Substitutions in a nanobody designed against an RNA 2',3'-cyclic phosphodiesterase

The target was the RNA 2',3'-cyclic phosphodiesterase from Actinoplanes.

Target sequence: MRAGAAAWVGGIRRAGQVRAGPAGLYSRGVRLFVAVFPPDDVRWDLRRRLAAAGNGDSRRNGDSRRSAAPEVDPALPQRHKGGMRLTAIDKWHVTLAFLGEVPGEQLPDVESALDQVDVPRGVELRLAGGGEFGRGRSTVLWAAVEGDLRGLRAQIVDRLADAGLPQDGRDFTPHLTVAYTQDSAVSHALEGYRGPSWVLDGITLVRSDPNEGYTRLRTW

Starting nanobody sequence: EVQLVESGGGLVQPGGSLRLSCAASGSISNIIAMAWYRQAPGKGRELVAGIFSAGGTIYADSVKGRFTISRDNAKNTLYLQMNSLRPEDTAVYYCAFILYNRAKLRTRSYWGQGTLVTVSS

This is the structural model for those sequences.
Amino acid sequence: MRAGAAAWVGGIRRAGQVRAGPAGLYSRGVRLFVAVFPPDDVRWDLRRRLAAAGNGDSRRNGDSRRSAAPEVDPALPQRHKGGMRLTAIDKWHVTLAFLGEVPGEQLPDVESALDQVDVPRGVELRLAGGGEFGRGRSTVLWAAVEGDLRGLRAQIVDRLADAGLPQDGRDFTPHLTVAYTQDSAVSHALEGYRGPSWVLDGITLVRSDPNEGYTRLRTW
Amino acid sequence: EVQLVESGGGLVQPGGSLRLSCAASGSISNIIAMAWYRQAPGKGRELVAGIFSAGGTIYADSVKGRFTISRDNAKNTLYLQMNSLRPEDTAVYYCAFILYNRAKLRTRSYWGQGTLVTVSS
Repeated sequence: MRAGAAAWVGGIRRAGQVRAGPAGLYSRGVRLFVAVFPPDDVRWDLRRRLAAAGNGDSRRNGDSRRSAAPEVDPALPQRHKGGMRLTAIDKWHVTLAFLGEVPGEQLPDVESALDQVDVPRGVELRLAGGGEFGRGRSTVLWAAVEGDLRGLRAQIVDRLADAGLPQDGRDFTPHLTVAYTQDSAVSHALEGYRGPSWVLDGITLVRSDPNEGYTRLRTW
Repeated sequence: EVQLVESGGGLVQPGGSLRLSCAASGSISNIIAMAWYRQAPGKGRELVAGIFSAGGTIYADSVKGRFTISRDNAKNTLYLQMNSLRPEDTAVYYCAFILYNRAKLRTRSYWGQGTLVTVSS
């Protein structure tokens, strides 16, 4: 069995080595991913593009963005006719690796693996283009990412595999999910979109909880 | 150009299992996501499962817990393990690769010809 590091057979040390206090008996799995979070101005630019398209009713007189104080509060969900169309802007991210559910006692191993990643300096990134994937309630609307993240992704994959957390697939095209609903106006607005650039400034380990949302555990 | 060929369909009894494969060839770059869709007679094509290039997955509610999507990037192959099959899973199953065209700032989807899955006693 190739469960990764030999110390993690079945998530518990071997029977003769089980000691009082291993976190495995008391641990619940945590859902983890590694991501880049674009800066506020990048996310706000995309948000404005999509809000104009996604409102569906673009009456010139009803444009809620006519004031110079423009943006949607990212801490509050925005509700449009037909339910929530866009994800909260503070959750917008570019996933570099999705680890899925990881035993809580393995969290230090994940952090140690990421300590060994050399995050490149000077990589310029930009949200550019996008589209949709899926249908109906399973539809995902997303923006594509320009910039060379392949080397960084490969390092992350290799270090996680060394720590017993192998990742599927080395082909990698980064994207940013903006909605979990079908909306042809929003998906059309993503085509041809080209946002402001930014320079990669770190990678973040995130815990995802269906009830509590995202917790940024550590940034490198 | 990308060509996709599905295989692994067939006739199976309720409760049985099948594993679908989708082999991709051609100029494959910039894959955003890969997916399985299905179309039953008289119905529209629906998403069954998808996997993004970073590894995240999505499943239709009707197949969660029974179907597993996976990939082998070294072979440019997408898989769907289908367990606990039911008569309502009877359909033609299509794979799709969703690629990003950087020059056009848009996506392009490629589709296979489909493989028939029949679940019947």

All structures were predicted, and every binding outcome was inferred from them rather than measured.

Step 1 introduced A54S, T107V and S109D into the starting nanobody (numbered sequentially). A54 in CDR2 had contacted target T95 and F172, its backbone hydrogen-bonding to F98 and R153. In CDR3, T107 had rested on target W142, while S109 had no consistent partner. The predicted effect was strongly negative. No reliable binding pose emerged, and the substitutions could not be judged separately.

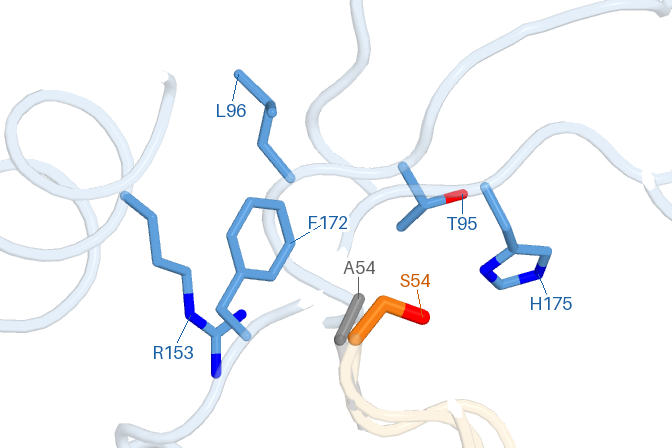
A54S overlaid on the earlier pose, with the old side chain gray, the new one orange, and target T95, R153 and F172 blue. The close-ups each come from a single predicted structure, whose polar contacts are dashed; the text counts only contacts that most of the models share.

Step 2 made the CDR1 substitution I31Y, at a residue whose backbone had hydrogen-bonded to target T173. Its predicted effect was strongly negative, leaving no dependable pose. The bulky ring may have been hard to accommodate beside that backbone contact.

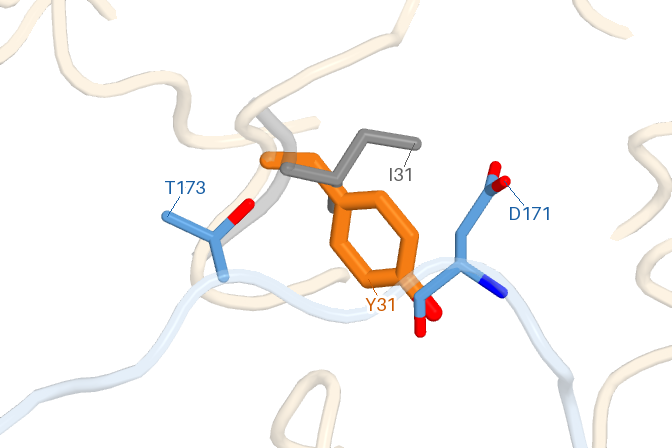
I31Y overlaid on the earlier pose, near target D171 and T173.

In step 3, R102Y replaced a CDR3 arginine that had only grazed target E146. The predicted effect was positive, and the variant became the parent sequence. In a shifted pose, Y102 hydrogen-bonded to the backbone of target V145 and lay against E146 and T173. Binder I31 gained contact with target D171, and binder N73 moved from target G169 to hydrogen-bond with D168. Tyrosine probably suited this site by combining a rigid packing surface with a hydroxyl that could reach exposed backbone.

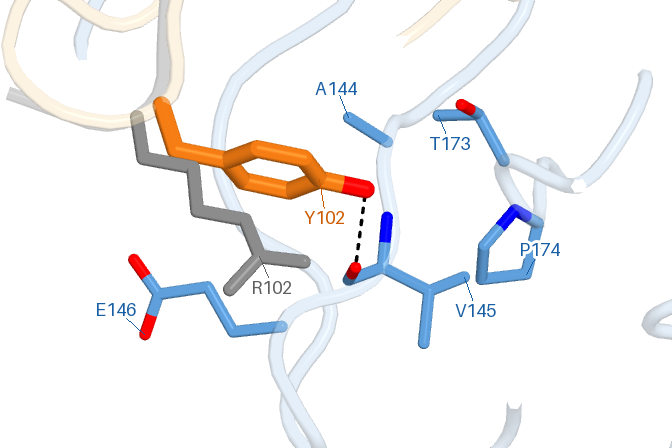
R102Y beside target V145, E146 and T173.

Step 4 combined S29T, I32N and L105E. S29 had lacked a stable contact, I32 had sat against target W142, T173 and H175, and L105 against target A128. The predicted effect was strongly negative, and the nanobody could not be placed reliably. Making hydrophobic contact residues polar plausibly weakened their packing, although neither change was isolated.

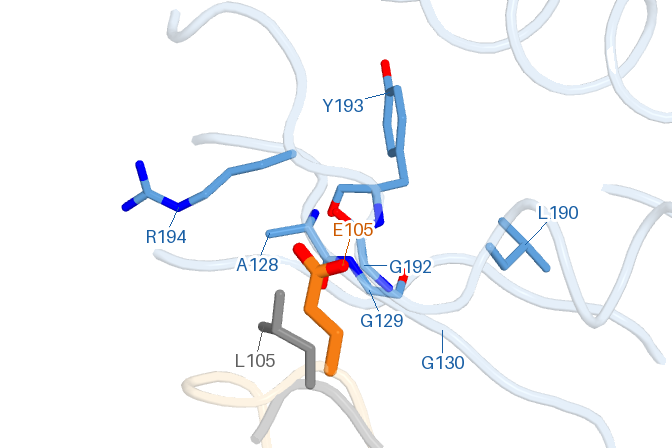
L105E overlaid on the earlier pose, near target A128 and G192.

Step 5 comprised I98F, Y102R and T107V, all in CDR3. I98 had touched target F133, Y102 target V145, E146 and T173, and T107 target W142. A strongly negative effect was predicted, with no credible pose. Undoing the favorable tyrosine probably contributed, but the starting design had docked with arginine there, so the other substitutions were also implicated.

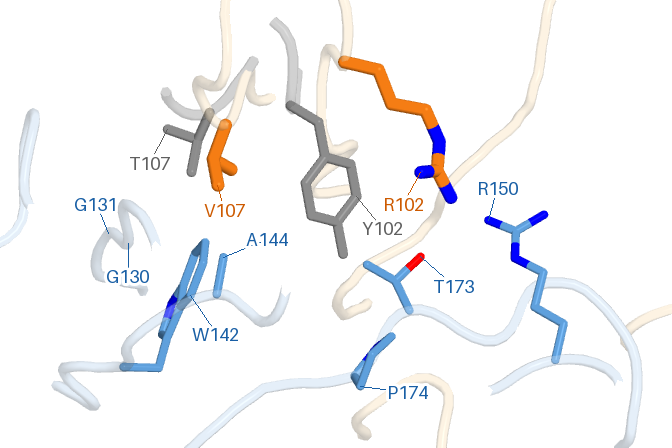
T107V and Y102R overlaid on the earlier pose, near target W142, A144 and T173.

Step 6 introduced F52L, S53P and T107I. F52 had nestled among target F133, V140 and H175, S53 had touched target F172 and hydrogen-bonded to the T173 backbone, and T107 had met target W142. The predicted effect was strongly negative. No dependable complex was obtained, perhaps because an aromatic ring and a hydrogen-bonding serine were removed while bulk was added beside target W142.

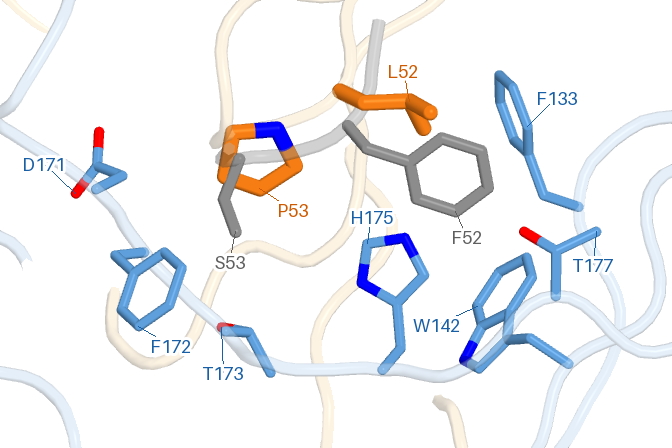
F52L and S53P beside target F133, F172, T173 and H175.

The substitutions in step 7 were N30W, F52S and I58A. N30 had hydrogen-bonded to target R150, while F52 and I58 had both leaned on target F133, with F52 also reaching V140 and H175. Together they had a strongly negative predicted effect and left the pose unresolved. Stripping nonpolar surface from around target F133 was a likely cause, though the tryptophan could also have interfered.

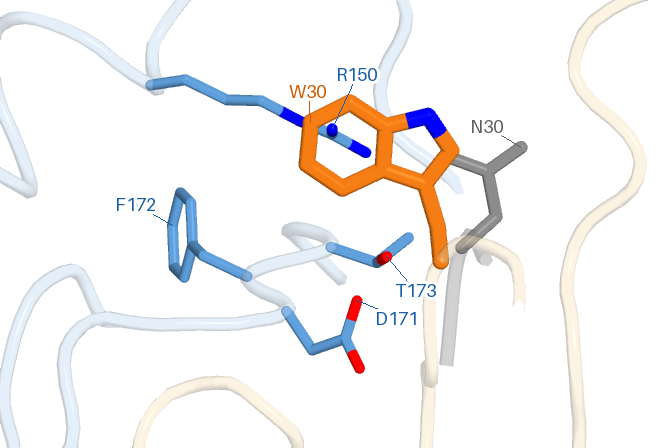
N30W overlaid on the earlier pose, near target R150 and D171.

Step 8 combined I32V, G56S and T107A. I32 had contacted target W142, T173 and H175, G56 had skimmed target F98, and T107 had rested on target W142. The predicted effect was positive, and all three entered the parent sequence. V32 and A107 kept the same partners and S56 now lay against target F98, although binder N73 lost its hydrogen bond to target D168. Smaller side chains may have eased the fit around target W142, or the serine may have added useful contact.

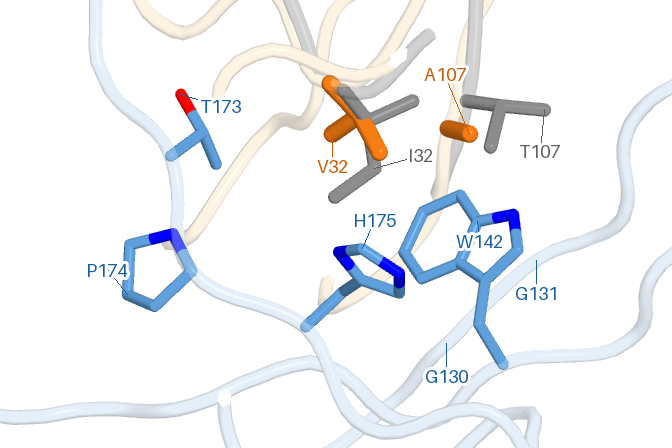
I32V and T107A beside target W142, T173 and H175.

Step 9 made I31V, A54V and G55S. I31 had engaged target D171 and T173, A54 had touched target T95 and F172 and paired with the F98 backbone, and G55 had brushed target F98. The effect was predicted to be negative. V31 retained its contacts, and S55 made only glancing ones. V54 reached target L96, A97 and R153 but lost the backbone pairing, and binder S56 left target F98. These losses apparently outweighed the gains, which included a salt bridge from binder R71 to target D171.

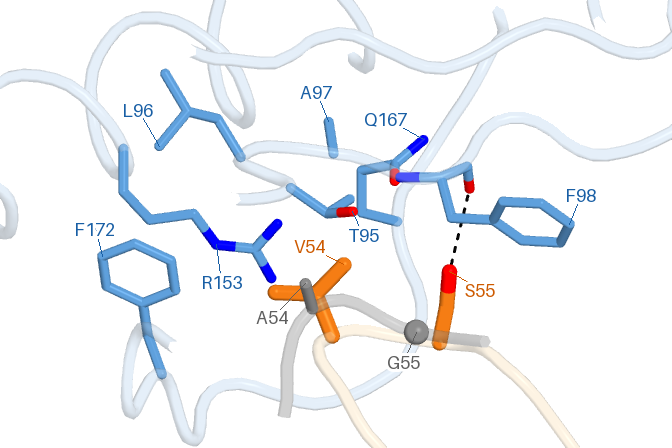
A54V and G55S beside target L96, A97, F98 and F172.

Step 10 tested G55L alone, at the CDR2 glycine bordering target F98. The predicted effect was probably negative. L55 reached target T95 and the pose shifted, bringing binder R71 near both target D171 and the like-charged R170. Binder A54 lost target T95 and its hydrogen bond to F98, and binder S53 lost target F172. Glycine may have let this turn sit closer to the target strand.

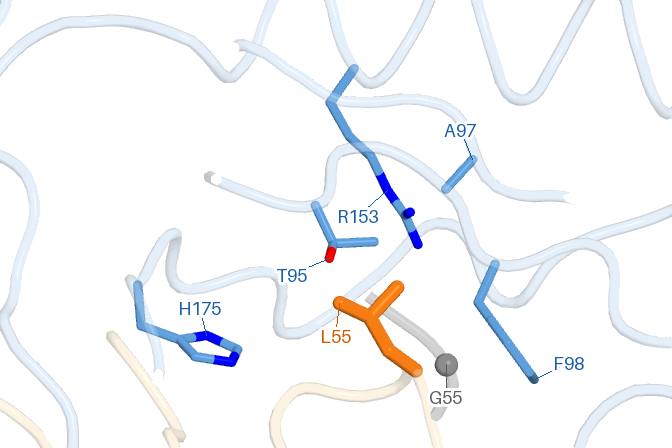
G55L beside target T95, A97 and F98.

Step 11 introduced I31L, G50N and S56G. I31 had contacted target D171 and T173, G50 had lightly touched target F133, and S56 had met target F98. The predicted effect was strongly negative, and no trustworthy pose remained. Glycine had been tolerated at position 56 earlier, so crowding of target F133 by N50 or the altered branching at position 31 seemed likelier causes.

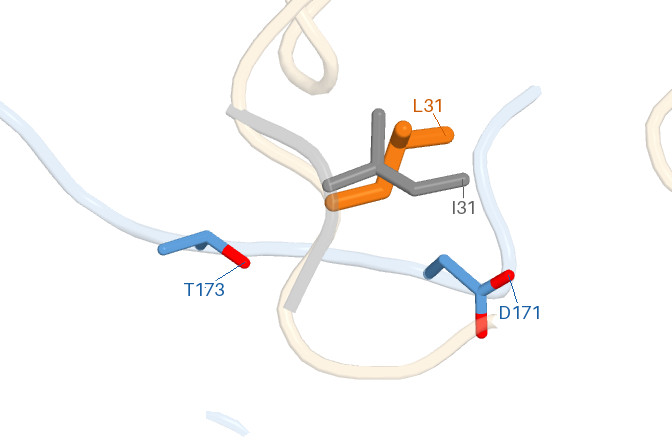
I31L overlaid on the earlier pose, near target D171 and T173.

In step 12, A107L replaced the CDR3 alanine lying on target W142. This had a strongly negative predicted effect. L107 kept that contact and added target G130 and G131, but the pose moved, separating binder Y100 from target G130 and W142, and binder Y102 from target T173. Leucine appeared to act as a wedge, gaining contacts at the tyrosines' expense.

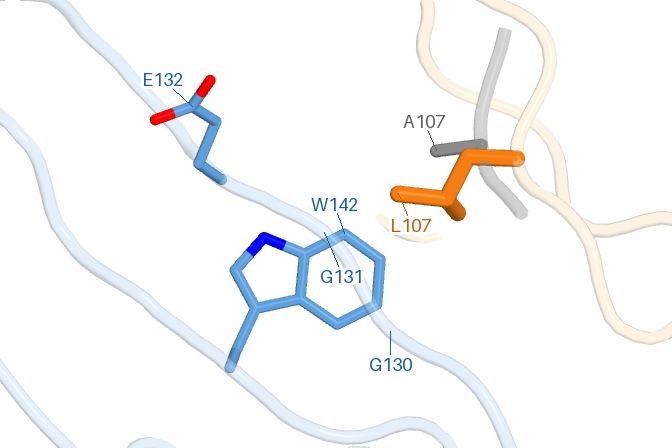
A107L beside target G130, G131 and W142.

Step 13 made S53R, at the CDR2 serine that had touched target F172 and hydrogen-bonded to the T173 backbone. The predicted effect was strongly negative. R53 found no stable partner, and in the altered pose binder I31 lost its hydrogen bond to target T173, while binder A54 and S56 lost target F172 and F98, respectively. Arginine was probably too long for a site so close to the target backbone.

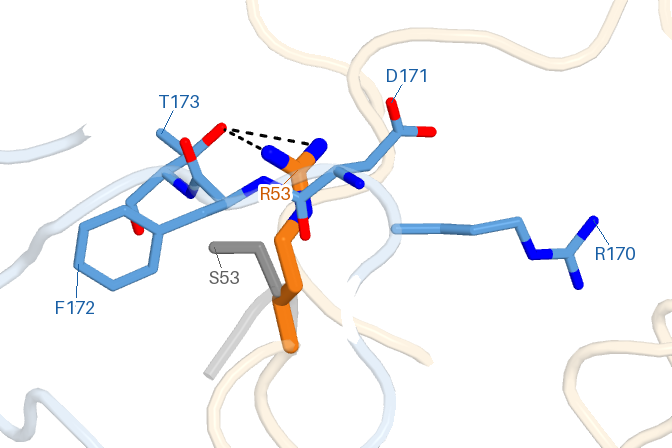
S53R beside target D171, F172 and T173.

Step 14 combined I28W and M34K in CDR1 with Y59D in CDR2. I28 and M34 had made marginal contact with target D171 and F133, respectively, and Y59 had no regular partner. A positive effect was predicted, and this variant became the parent sequence. W28 and D59 made no persistent contact, K34 only grazed target F133 and D171, and binder N73 gained a hydrogen bond to the backbone of target D168. These contacts did not clearly explain the improvement.

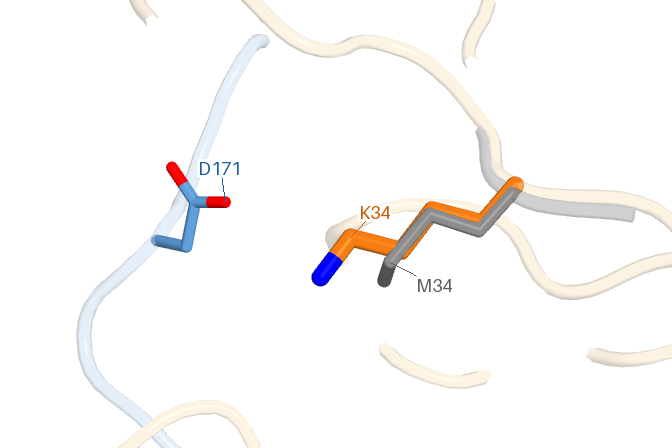
M34K beside target D171.

Step 15 comprised N30D, Y100K and L105I. N30 had skimmed target T173, and L105 had contacted target A128 and G192. Y100 had hydrogen-bonded to the backbone of target A128 and covered G129, G130, W142 and A144. The predicted effect was strongly negative. D30 formed a salt bridge with target R150, but K100 turned to target V145 and T173, I105 moved to target S187 and E191, and binder Y102 lost target T173. Removing the flat ring from the glycine-rich strand was plausibly costly, though this was not tested alone.

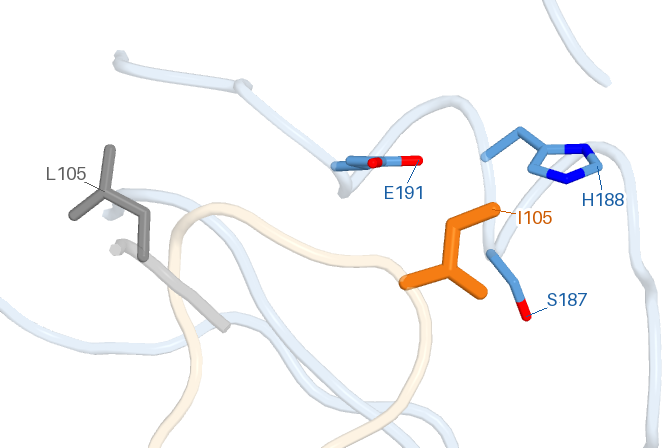
L105I near target S187 and E191, with the earlier binder overlaid on the new pose.

Step 16 introduced S53V, A54V and L105H. S53 had engaged target F172 and T173, A54 target T95, F98 and F172, and L105 target A128 and G192. Their combined predicted effect was negative. Both valines touched target F172, but the hydrogen bonds from these positions to target T173 and F98 disappeared. H105 made only light contacts, and binder Y102 lost target V145 and E146. Added nonpolar bulk apparently could not replace hydrogen bonds to the target backbone.

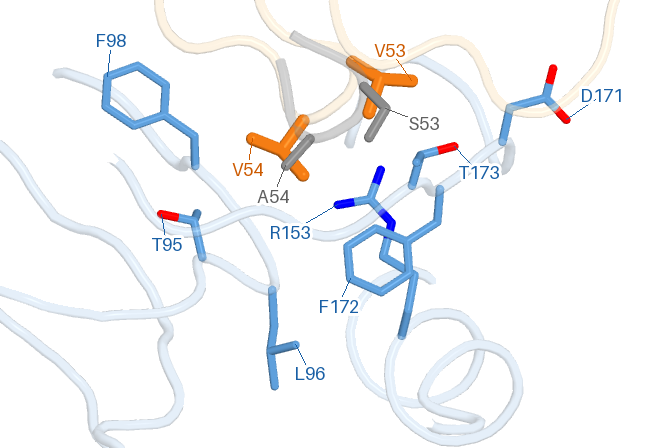
A54V and S53V beside target T95, F98, D171 and F172.

The best design came from step 14 and carried I28W, I32V, M34K, G56S, Y59D, R102Y and T107A. Relative to the start, the predicted effect was strongly positive, and the interface was modelled with confidence.

Final sequence: EVQLVESGGGLVQPGGSLRLSCAASGSWSNIVAKAWYRQAPGKGRELVAGIFSAGSTIDADSVKGRFTISRDNAKNTLYLQMNSLRPEDTAVYYCAFILYNYAKLRARSYWGQGTLVTVSS

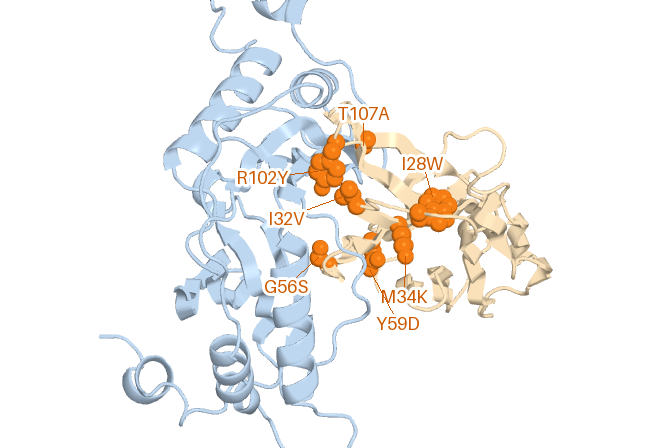
The final complex, with the target pale blue, the binder pale orange, and side chains differing from the start as orange spheres.

Overall, the predictions favored a hydrophobic cradle for target F133, formed by binder A33, A35, L47, F52, I58 and I98, and compact residues at binder positions 32 and 107 against target W142. They also favored hydrogen bonds to the target backbone, from binder I31 and S53 to T173, Y37 to G134, A54 to F98, Y100 to A128, and Y102 to V145. The preferred side chains were small at CDR2 positions 53 to 56, tyrosine at 100 and 102, and leucine at 105, although only R102Y was shown to help by itself. Single substitutions argued against bulky residues at binder positions 31, 53, 107 and probably 55, while combined ones suggested avoiding polar replacements for the hydrophobic contacts. Variants that gained salt bridges while losing established packing and backbone hydrogen bonds were predicted to bind less well.